Mutating a nanobody against a DUF2141 protein

The target was a DUF2141 domain-containing protein from Phyllobacteriaceae.

Target sequence: MKRTALGLALLLPVTTAHAGDLVVEVSGLRNNQGSLALCVTADPAGFPGCNKAATQRVIPAAQARRPITFPNLPAGTYAVAVIHDENNNGKLDTNFVGIPKEGIAVSNNAVPKFSAPKFRDAGFVLGKQRVTQRVRVVYW

Starting nanobody, numbered sequentially along the chain: DVQLQESGGGLVQAGGSLRLSCAASGSLSSGQALGWWRQAPGKEREFVARILRDGDTKLADSVKGRFTISIDSAENTLALQMNRLKPEDTAVYYCFAGYFGEYWGQGTQVTVSS

Here is the predicted structure of the unmutated complex.
């Protein structure tokens, strides 16, 4: 009588969550005063705000020559918003009709002339590979 | 969403002290700037102080050396200690959170009598 020992190797699926690094390079600052506030969001409803599923950073504007790295972001579609708070009062200053008095930038340089930035235009895909967003600050 | 509620306003004689508090509901992020603004009768709302989550502070020149801003992250509260108060400090004081999505409290009245 044949004894058949079948060693069954169970190959469990290994699901690897994709995560990647985002590097933001900021240019076009009209001065090095105050702070830069950066928002990275995957939530279209939150853009250009910075609610939920977002990471934020504030750095001195004088440090903006260095790339700003957001490591290990889950794979997805993201947008970036940047505010140059020149007087360090903690807000984006606007005139009486709501036009910024201070500089802003968004990913893909998708700053419209006459409306708020849209997630659809500023969005980019982040997978496992590093993405660099080179954004230029716009003033009015 | 962040909701902000001020407390601690009132009437005080010149030279006195007052401590304002602001309770924040909702999630505060590491990138939010928290602060105080004020509006005197007939004037525009003006900056008083702000604090970043790393503890960096900025005060308006008119209040430097008299006011101190602080945050208690465990309780989501923001405070403004106001010392050596002057009649010109009389205003409605607003708690504020920026940069992205501006959030304002409803205001608390501070009145400094001479």
């Amino acid at each position: 009588m044949k004894r058949t020992a079948l060693g069954l190797a169970l190959l469990l699926p290994v699901t690897t969550a994709h995560a990647g690094d985002l590097v933001v390079e900021v240019s076009g600052l009209r001065n090095n005063q105050g702070s830069l506030a950066l928002c990275v969001t995957a939530d279209p409803a939150g853009f250009p705000g910075c609610n939920k599923a977002a990471t934020q950073r504030v750095i001195p504007a004088a440090q903006a020559r260095r790339p700003i790295t957001f490591p290990n972001l889950p794979a997805g579609t993201y947008a970036v918003a940047v505010i140059h708070d020149e007087n360090n009062n903690g807000k984006l200053d606007t005139n009486f009709v709501g036009i910024p008095k201070e500089g802003i930038a968004v990913s893909n340089n998708a700053v419209p002339k006459f409306s708020a930035p849209k997630f659809r235009d500023a969005g980019f895909v982040l997978g496992k590979q590093r993405v660099t967003q080179r954004v230029r600050v716009v003033y009015w | 969403d962040v909701q902000l509620q001020e407390s601690g306003g009132g009437l005080v004689q010149a030279g006195g002290s007052l401590r304002l508090s602001c309770a924040a509901s909702g999630s505060l992020s590491s990138g939010q700037a928290l602060g105080w603004w004020r509006q005197a009768p007939g004037k525009e709302r003006e900056f008083v102080a702000r604090i970043l989550r790393d503890g960096d502070t900025k005060l308006a020149d008119s209040v430097k050396g008299r006011f101190t801003i602080s945050i208690d992250s465990a309780e989501n509260t923001l405070a403004l200690q106001m010392n050596r108060l002057k009649p010109e400090d009389t205003a409605v004081y607003y708690c504020f959170a920026g940069y992205f999505g501006e959030y304002w409290g409803q205001g608390t009245q501070v009145t400094v009598s001479s």

Every structure and binding effect described here was computed, and none was observed in an experiment.

Round one made p.Tyr99Phe in the nanobody's CDR3, and the predicted hold was far looser than that of the starting design, which served as the first template. Tyr99 had packed against target Ala37, Val58, Asp85, Gly90 and Lys91 and hydrogen-bonded to Asp85. Phenylalanine keeps the ring but lacks the hydroxyl, and the variant had no reliable pose, suggesting that the bond helped seat the loop.

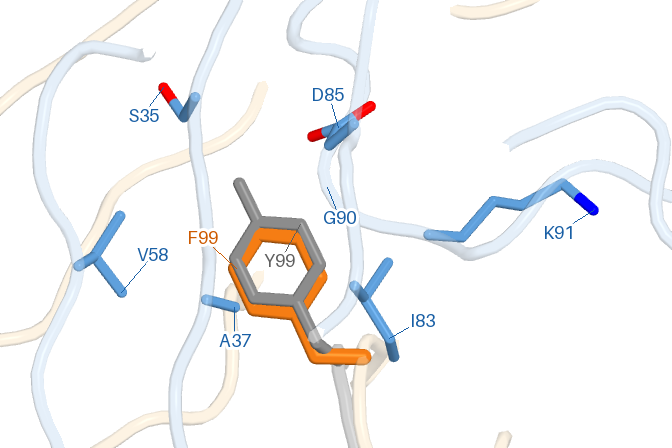
The p.Tyr99Phe site, with the old side chain gray, the new one orange and target residues, including Ala37, Asp85 and Lys91, blue. The close-ups each come from a single predicted structure, whose polar contacts are dashed; a bond that most other predictions lack is treated as absent in the text.

Round two tried p.Arg50Thr in CDR2, and predicted affinity turned out much lower. Arg50 had lain along the target loop of Asn88, Asn89 and Gly90, hydrogen-bonding to the backbone of Asn88. Threonine was probably too short to do the same, and no dependable complex emerged.

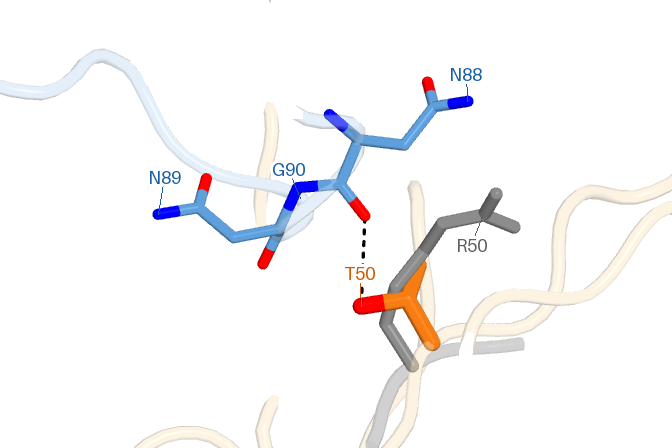
Close-up of p.Arg50Thr with target Asn88, Asn89 and Gly90.

Given p.Leu52Ala, also in CDR2, the round three variant was expected to fall far short of the template. Leu52 had only grazed target Val58, yet with alanine the binder's placement became uncertain. So faint a contact did not explain the loss.

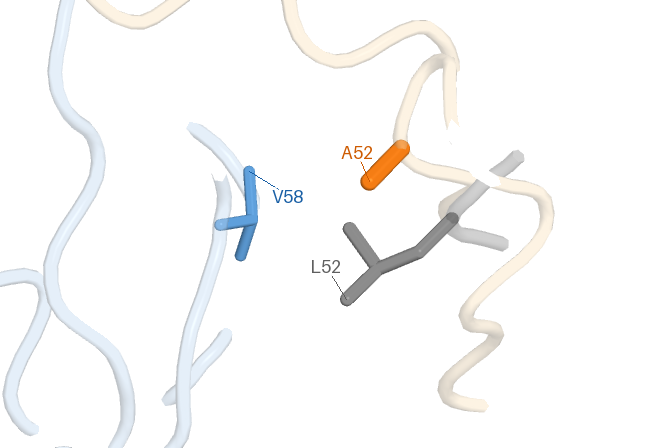
Close-up of p.Leu52Ala with target Val58.

Round four combined p.Ala33Leu in CDR1 with p.Phe96Tyr in CDR3, and the modelled hold loosened sharply. Both original residues had rested on target Gly90, with Phe96 also against Lys91. Either larger side chain might have crowded that loop, but the variant gave no trustworthy pose and the two effects could not be separated.

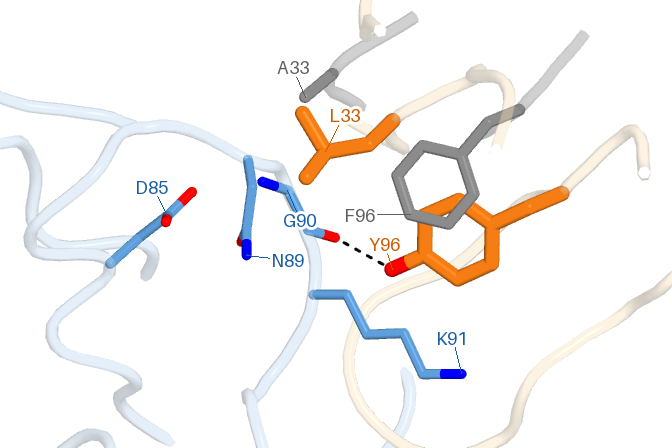
Close-up of p.Ala33Leu and p.Phe96Tyr with target Asp85, Asn89, Gly90 and Lys91.

Round five set p.Gly98Gln, in CDR3, against the template, and the variant was predicted to bind far more weakly. Gly98 had just brushed target Gly90, and with glutamine no clear binding mode remained. Glycine takes little room and allows unusual backbone angles, and either property may have mattered.

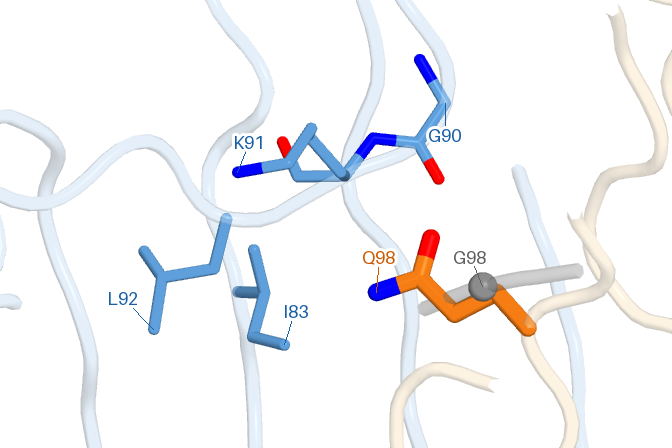
The p.Gly98Gln variant laid onto the earlier pose, near target Ile83, Gly90, Lys91 and Leu92.

In round six, p.Gly98Asp with p.Tyr99Phe gave a variant computed to associate much less readily than the template. It added a charge beside target Gly90, removed the hydroxyl that bonded to target Asp85, and could not be placed with confidence. Since p.Tyr99Phe had done as much alone, this said little about aspartate.

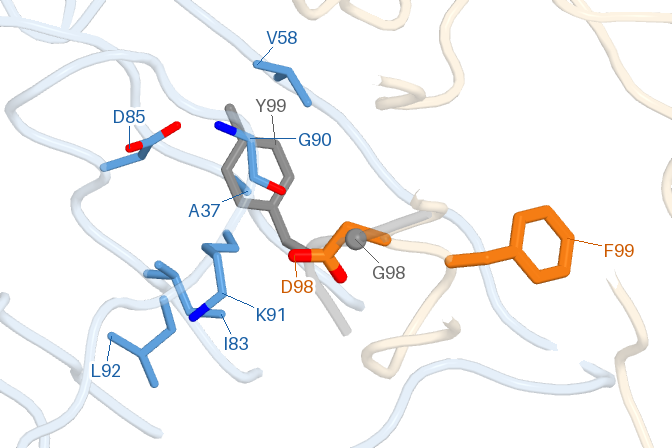
The p.Gly98Asp and p.Tyr99Phe variant laid onto the earlier pose, near target Ile83, Asp85, Gly90 and Lys91.

Round seven paired p.Phe96Tyr with p.Gly101Gln, both in CDR3, and the predicted hold was firmer than the template's. Tyr96 kept the packing on target Gly90 and Lys91 and added a hydrogen bond to the Gly90 backbone. Where Gly101 had skimmed target Gly49, Gln101 lay against target Asn51 and hydrogen-bonded to it. Binder Phe100 also reached target Val82. Either new bond could have helped, so the credit belonged to the pair, and this variant became the template.

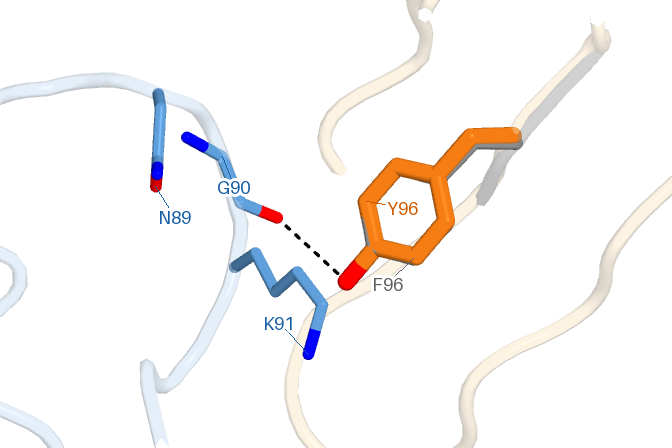
Close-up of p.Phe96Tyr with target Asn89, Gly90 and Lys91.

Following p.Gly98Pro in round eight, computed affinity came out far lower. The light touch on target Gly90 gave way to an unresolved pose. Proline adds bulk and restricts the backbone, so the result again suggested that CDR3 needed glycine's smallness or flexibility here.

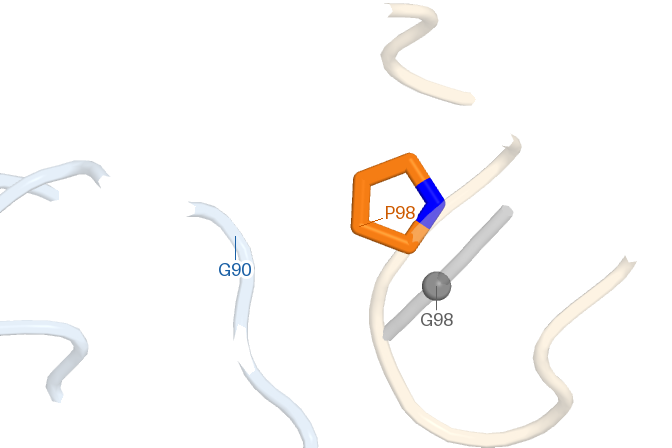
Close-up of p.Gly98Pro with target Gly90.

Round nine brought p.Phe100Val, which was expected to leave the binder well behind the template. In CDR3, Phe100 had nestled among target Ala37, Leu38, Cys39, Gly49, Cys50, Ala81, Val82 and Ile83, a largely nonpolar patch formed mostly by strands. Valine probably covered too little of it, and no convincing complex was found.

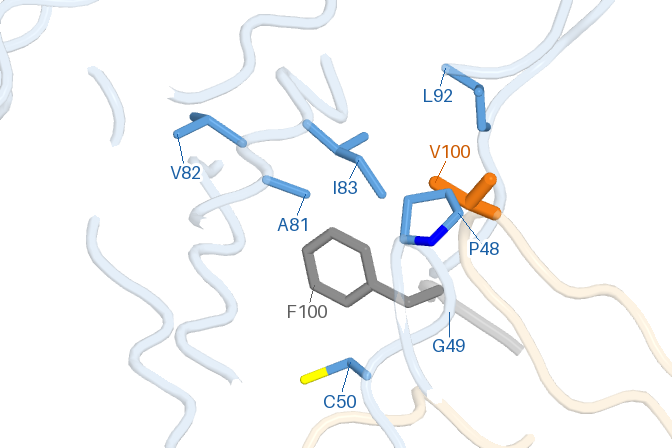
Close-up of p.Phe100Val with target residues including Cys50, Ala81, Val82 and Ile83.

With p.Leu52Ile in round ten, the modelled hold was essentially unchanged. In this template Leu52 packed on target Val58, and isoleucine, equally large and nonpolar, did likewise. Binder Phe100 lost touch with target Val82 at no evident cost. The template kept its leucine.

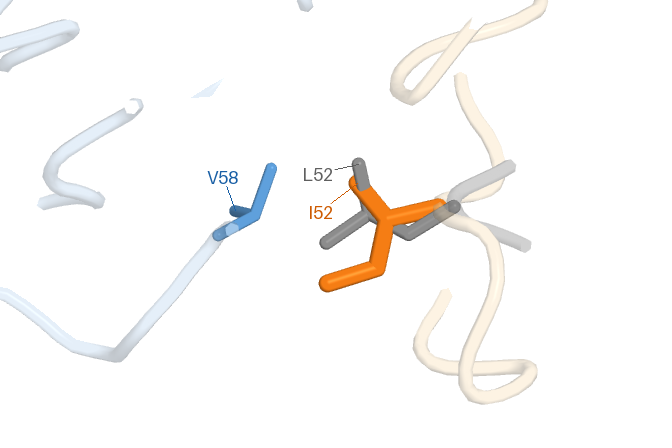
Close-up of p.Leu52Ile with target Val58.

Round eleven tested p.Tyr96Phe together with p.Phe100Ile, and the variant was predicted to bind far more weakly than the template. The first mutation removed the hydroxyl that bonded to target Gly90, and the second took the ring off the nonpolar patch. No reliable pose survived. Phe96 had been compatible with a pose in the starting design, making isoleucine the likelier cause, though it was not tested alone.

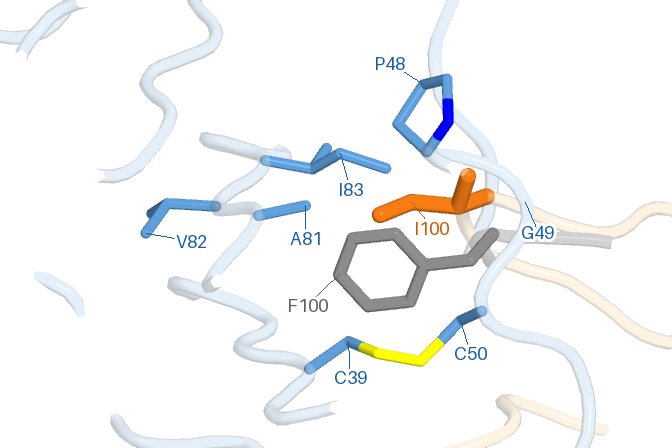
Close-up of p.Phe100Ile, with the variant laid onto the earlier pose, near target Cys39, Cys50, Ala81 and Ile83.

The round twelve variant, carrying p.Leu52Met and p.Tyr96Asp, was computed to associate much less readily. Met52 only grazed target Ser35 and Val58. Asp96 formed a salt bridge with target Lys91 but gave up the packing and hydrogen bond at Gly90. Elsewhere, binder Glu102 lost its own salt bridge to Lys91, and Phe100 slipped off Val82. The new charge pair apparently did not repay these losses.

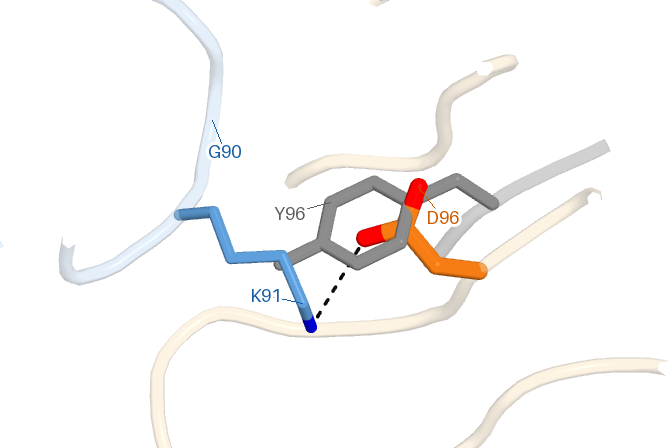
Close-up of p.Tyr96Asp with target Gly90 and Lys91.

Round thirteen made p.Gly31Asn in CDR1, and the predicted hold was firmer than the template's. Gly31 had lightly touched target Gln56 and Val58, while Asn31 made no lasting contact at all. Instead, its neighbor Gln32 settled against those same target residues, although Phe100 lost Val82. The benefit was probably indirect, with asparagine favoring a loop shape that presented Gln32. This variant became the template.

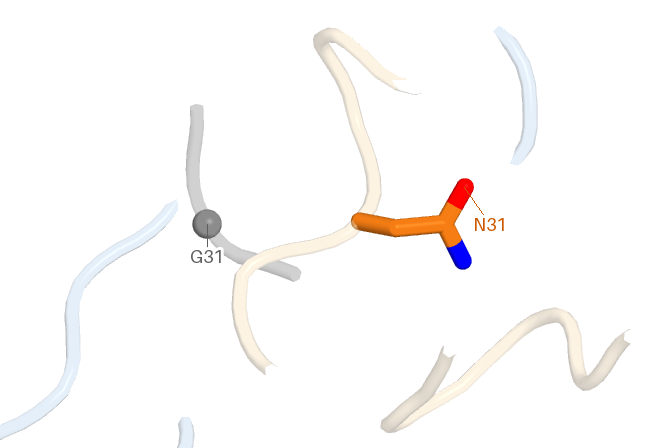
Close-up of p.Gly31Asn, with the old binder laid onto the new pose and no target residue near enough to draw.

After p.Ala33Leu alone, in round fourteen, predicted affinity was far lower. Ala33 had sat against target Gly90, and leucine left the pose undetermined. The larger side chain probably did not fit so close to the target's backbone, which could also account for round four.

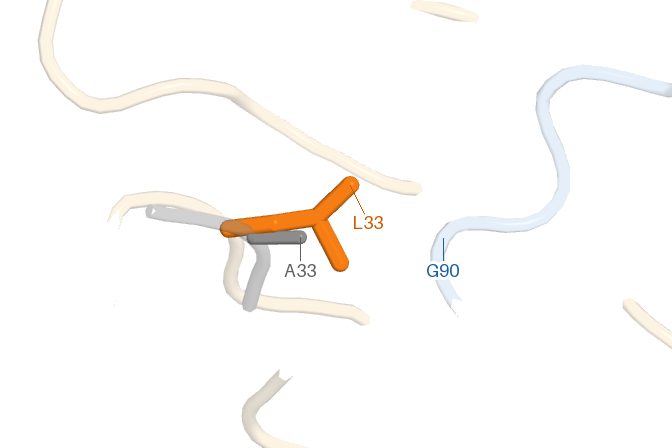
Close-up of p.Ala33Leu with target Gly90.

Given p.Leu52Pro, the round fifteen variant was expected to trail the template badly. Leu52 was only brushing target Val58 here, and proline made no steady contact. Binder Lys58 gained a hydrogen bond to the backbone of target Asn87, while binder Ser30 lost its backbone bond to target Gln56. Considering alanine and isoleucine too, a bulky, branched side chain at 52 may have supported the binder's own loops.

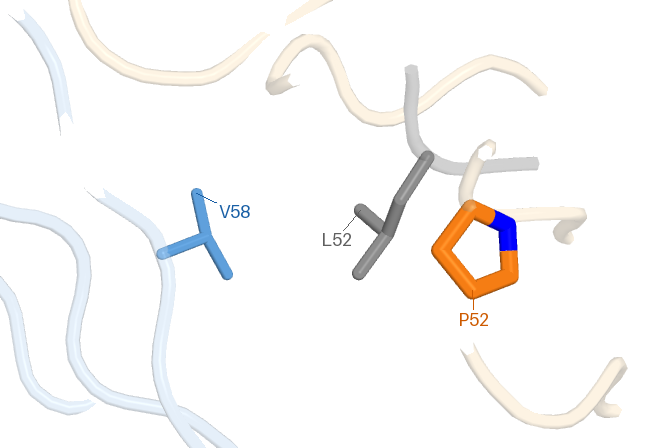
Close-up of p.Leu52Pro with target Val58.

Round sixteen returned to p.Tyr99Phe, and the modelled hold loosened, though less drastically than in round one. Phe99 retained the packing on target Ala37, Ile83, Asp85, Gly90 and Lys91 and added Val58. The hydrogen bond to Asp85 was gone, as was the salt bridge from binder Glu102 to Lys91. With the ring still in place, this pointed more directly to the value of the hydroxyl.

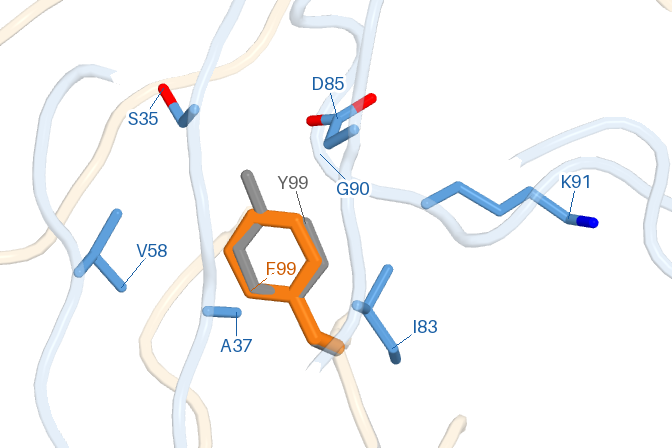
Close-up of p.Tyr99Phe with target residues including Val58, Ile83, Asp85 and Lys91.

Round seventeen compared p.Tyr96Asp alone with the template, and the variant was predicted to bind far more weakly. Aspartate again paired with target Lys91 and abandoned Gly90. A salt bridge near solvent often yields little, and here it seemed a poor trade for a ring and a backbone hydrogen bond. This mutation could therefore have explained round twelve, leaving the effect of methionine unknown.

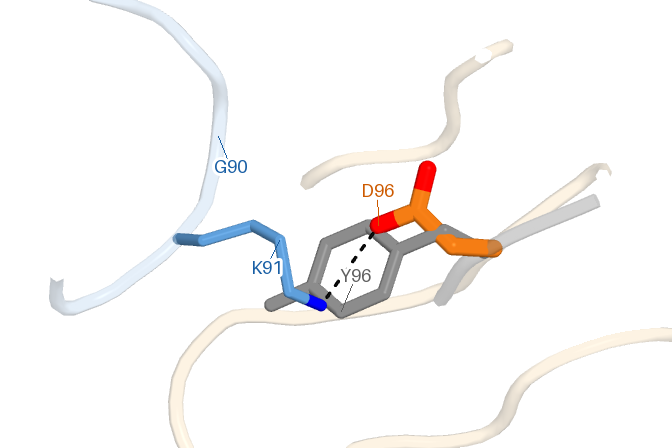
Close-up of p.Tyr96Asp with target Gly90 and Lys91.

The best design was the round thirteen variant, carrying p.Gly31Asn, p.Phe96Tyr and p.Gly101Gln. It had a confidently modelled interface and was predicted to bind far better than the starting nanobody.

Final sequence: DVQLQESGGGLVQAGGSLRLSCAASGSLSSNQALGWWRQAPGKEREFVARILRDGDTKLADSVKGRFTISIDSAENTLALQMNRLKPEDTAVYYCYAGYFQEYWGQGTQVTVSS

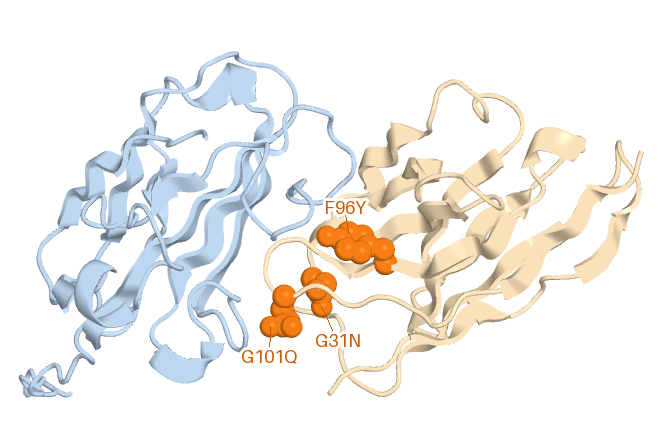
The whole final complex, with the target pale blue, the binder pale orange and the side chains from p.Gly31Asn, p.Phe96Tyr and p.Gly101Gln as orange spheres.

For this target, the predictions favored a binder built around aromatic residues in CDR3. Phe100 covered the nonpolar patch around target Cys39, Ala81 and Ile83, Tyr99 offered a hydroxyl to target Asp85, and Tyr96 lay on target Lys91 while bonding to the Gly90 backbone. Gln101 shared in Tyr96's gain, although its bond to target Asn51 was not a steady feature of the final model.

They also favored a close fit around the target loop from Asn88 to Lys91, with a long hydrogen-bond donor at binder Arg50 and very small residues at Ala33 and Gly98. Binder Trp37, Phe47, Lys58, Glu102 and Trp104 met this loop too, but were never mutated. Near target Val58, the preference was for leucine or isoleucine at binder position 52, and for Asn31, which appeared to bring Gln32 into contact. The changes to avoid were bulk at 33, replacing glycine at 98, shortening 50, alanine or proline at 52, aspartate at 96, losing the hydroxyl at 99 and swapping the ring at 100 for a smaller aliphatic side chain.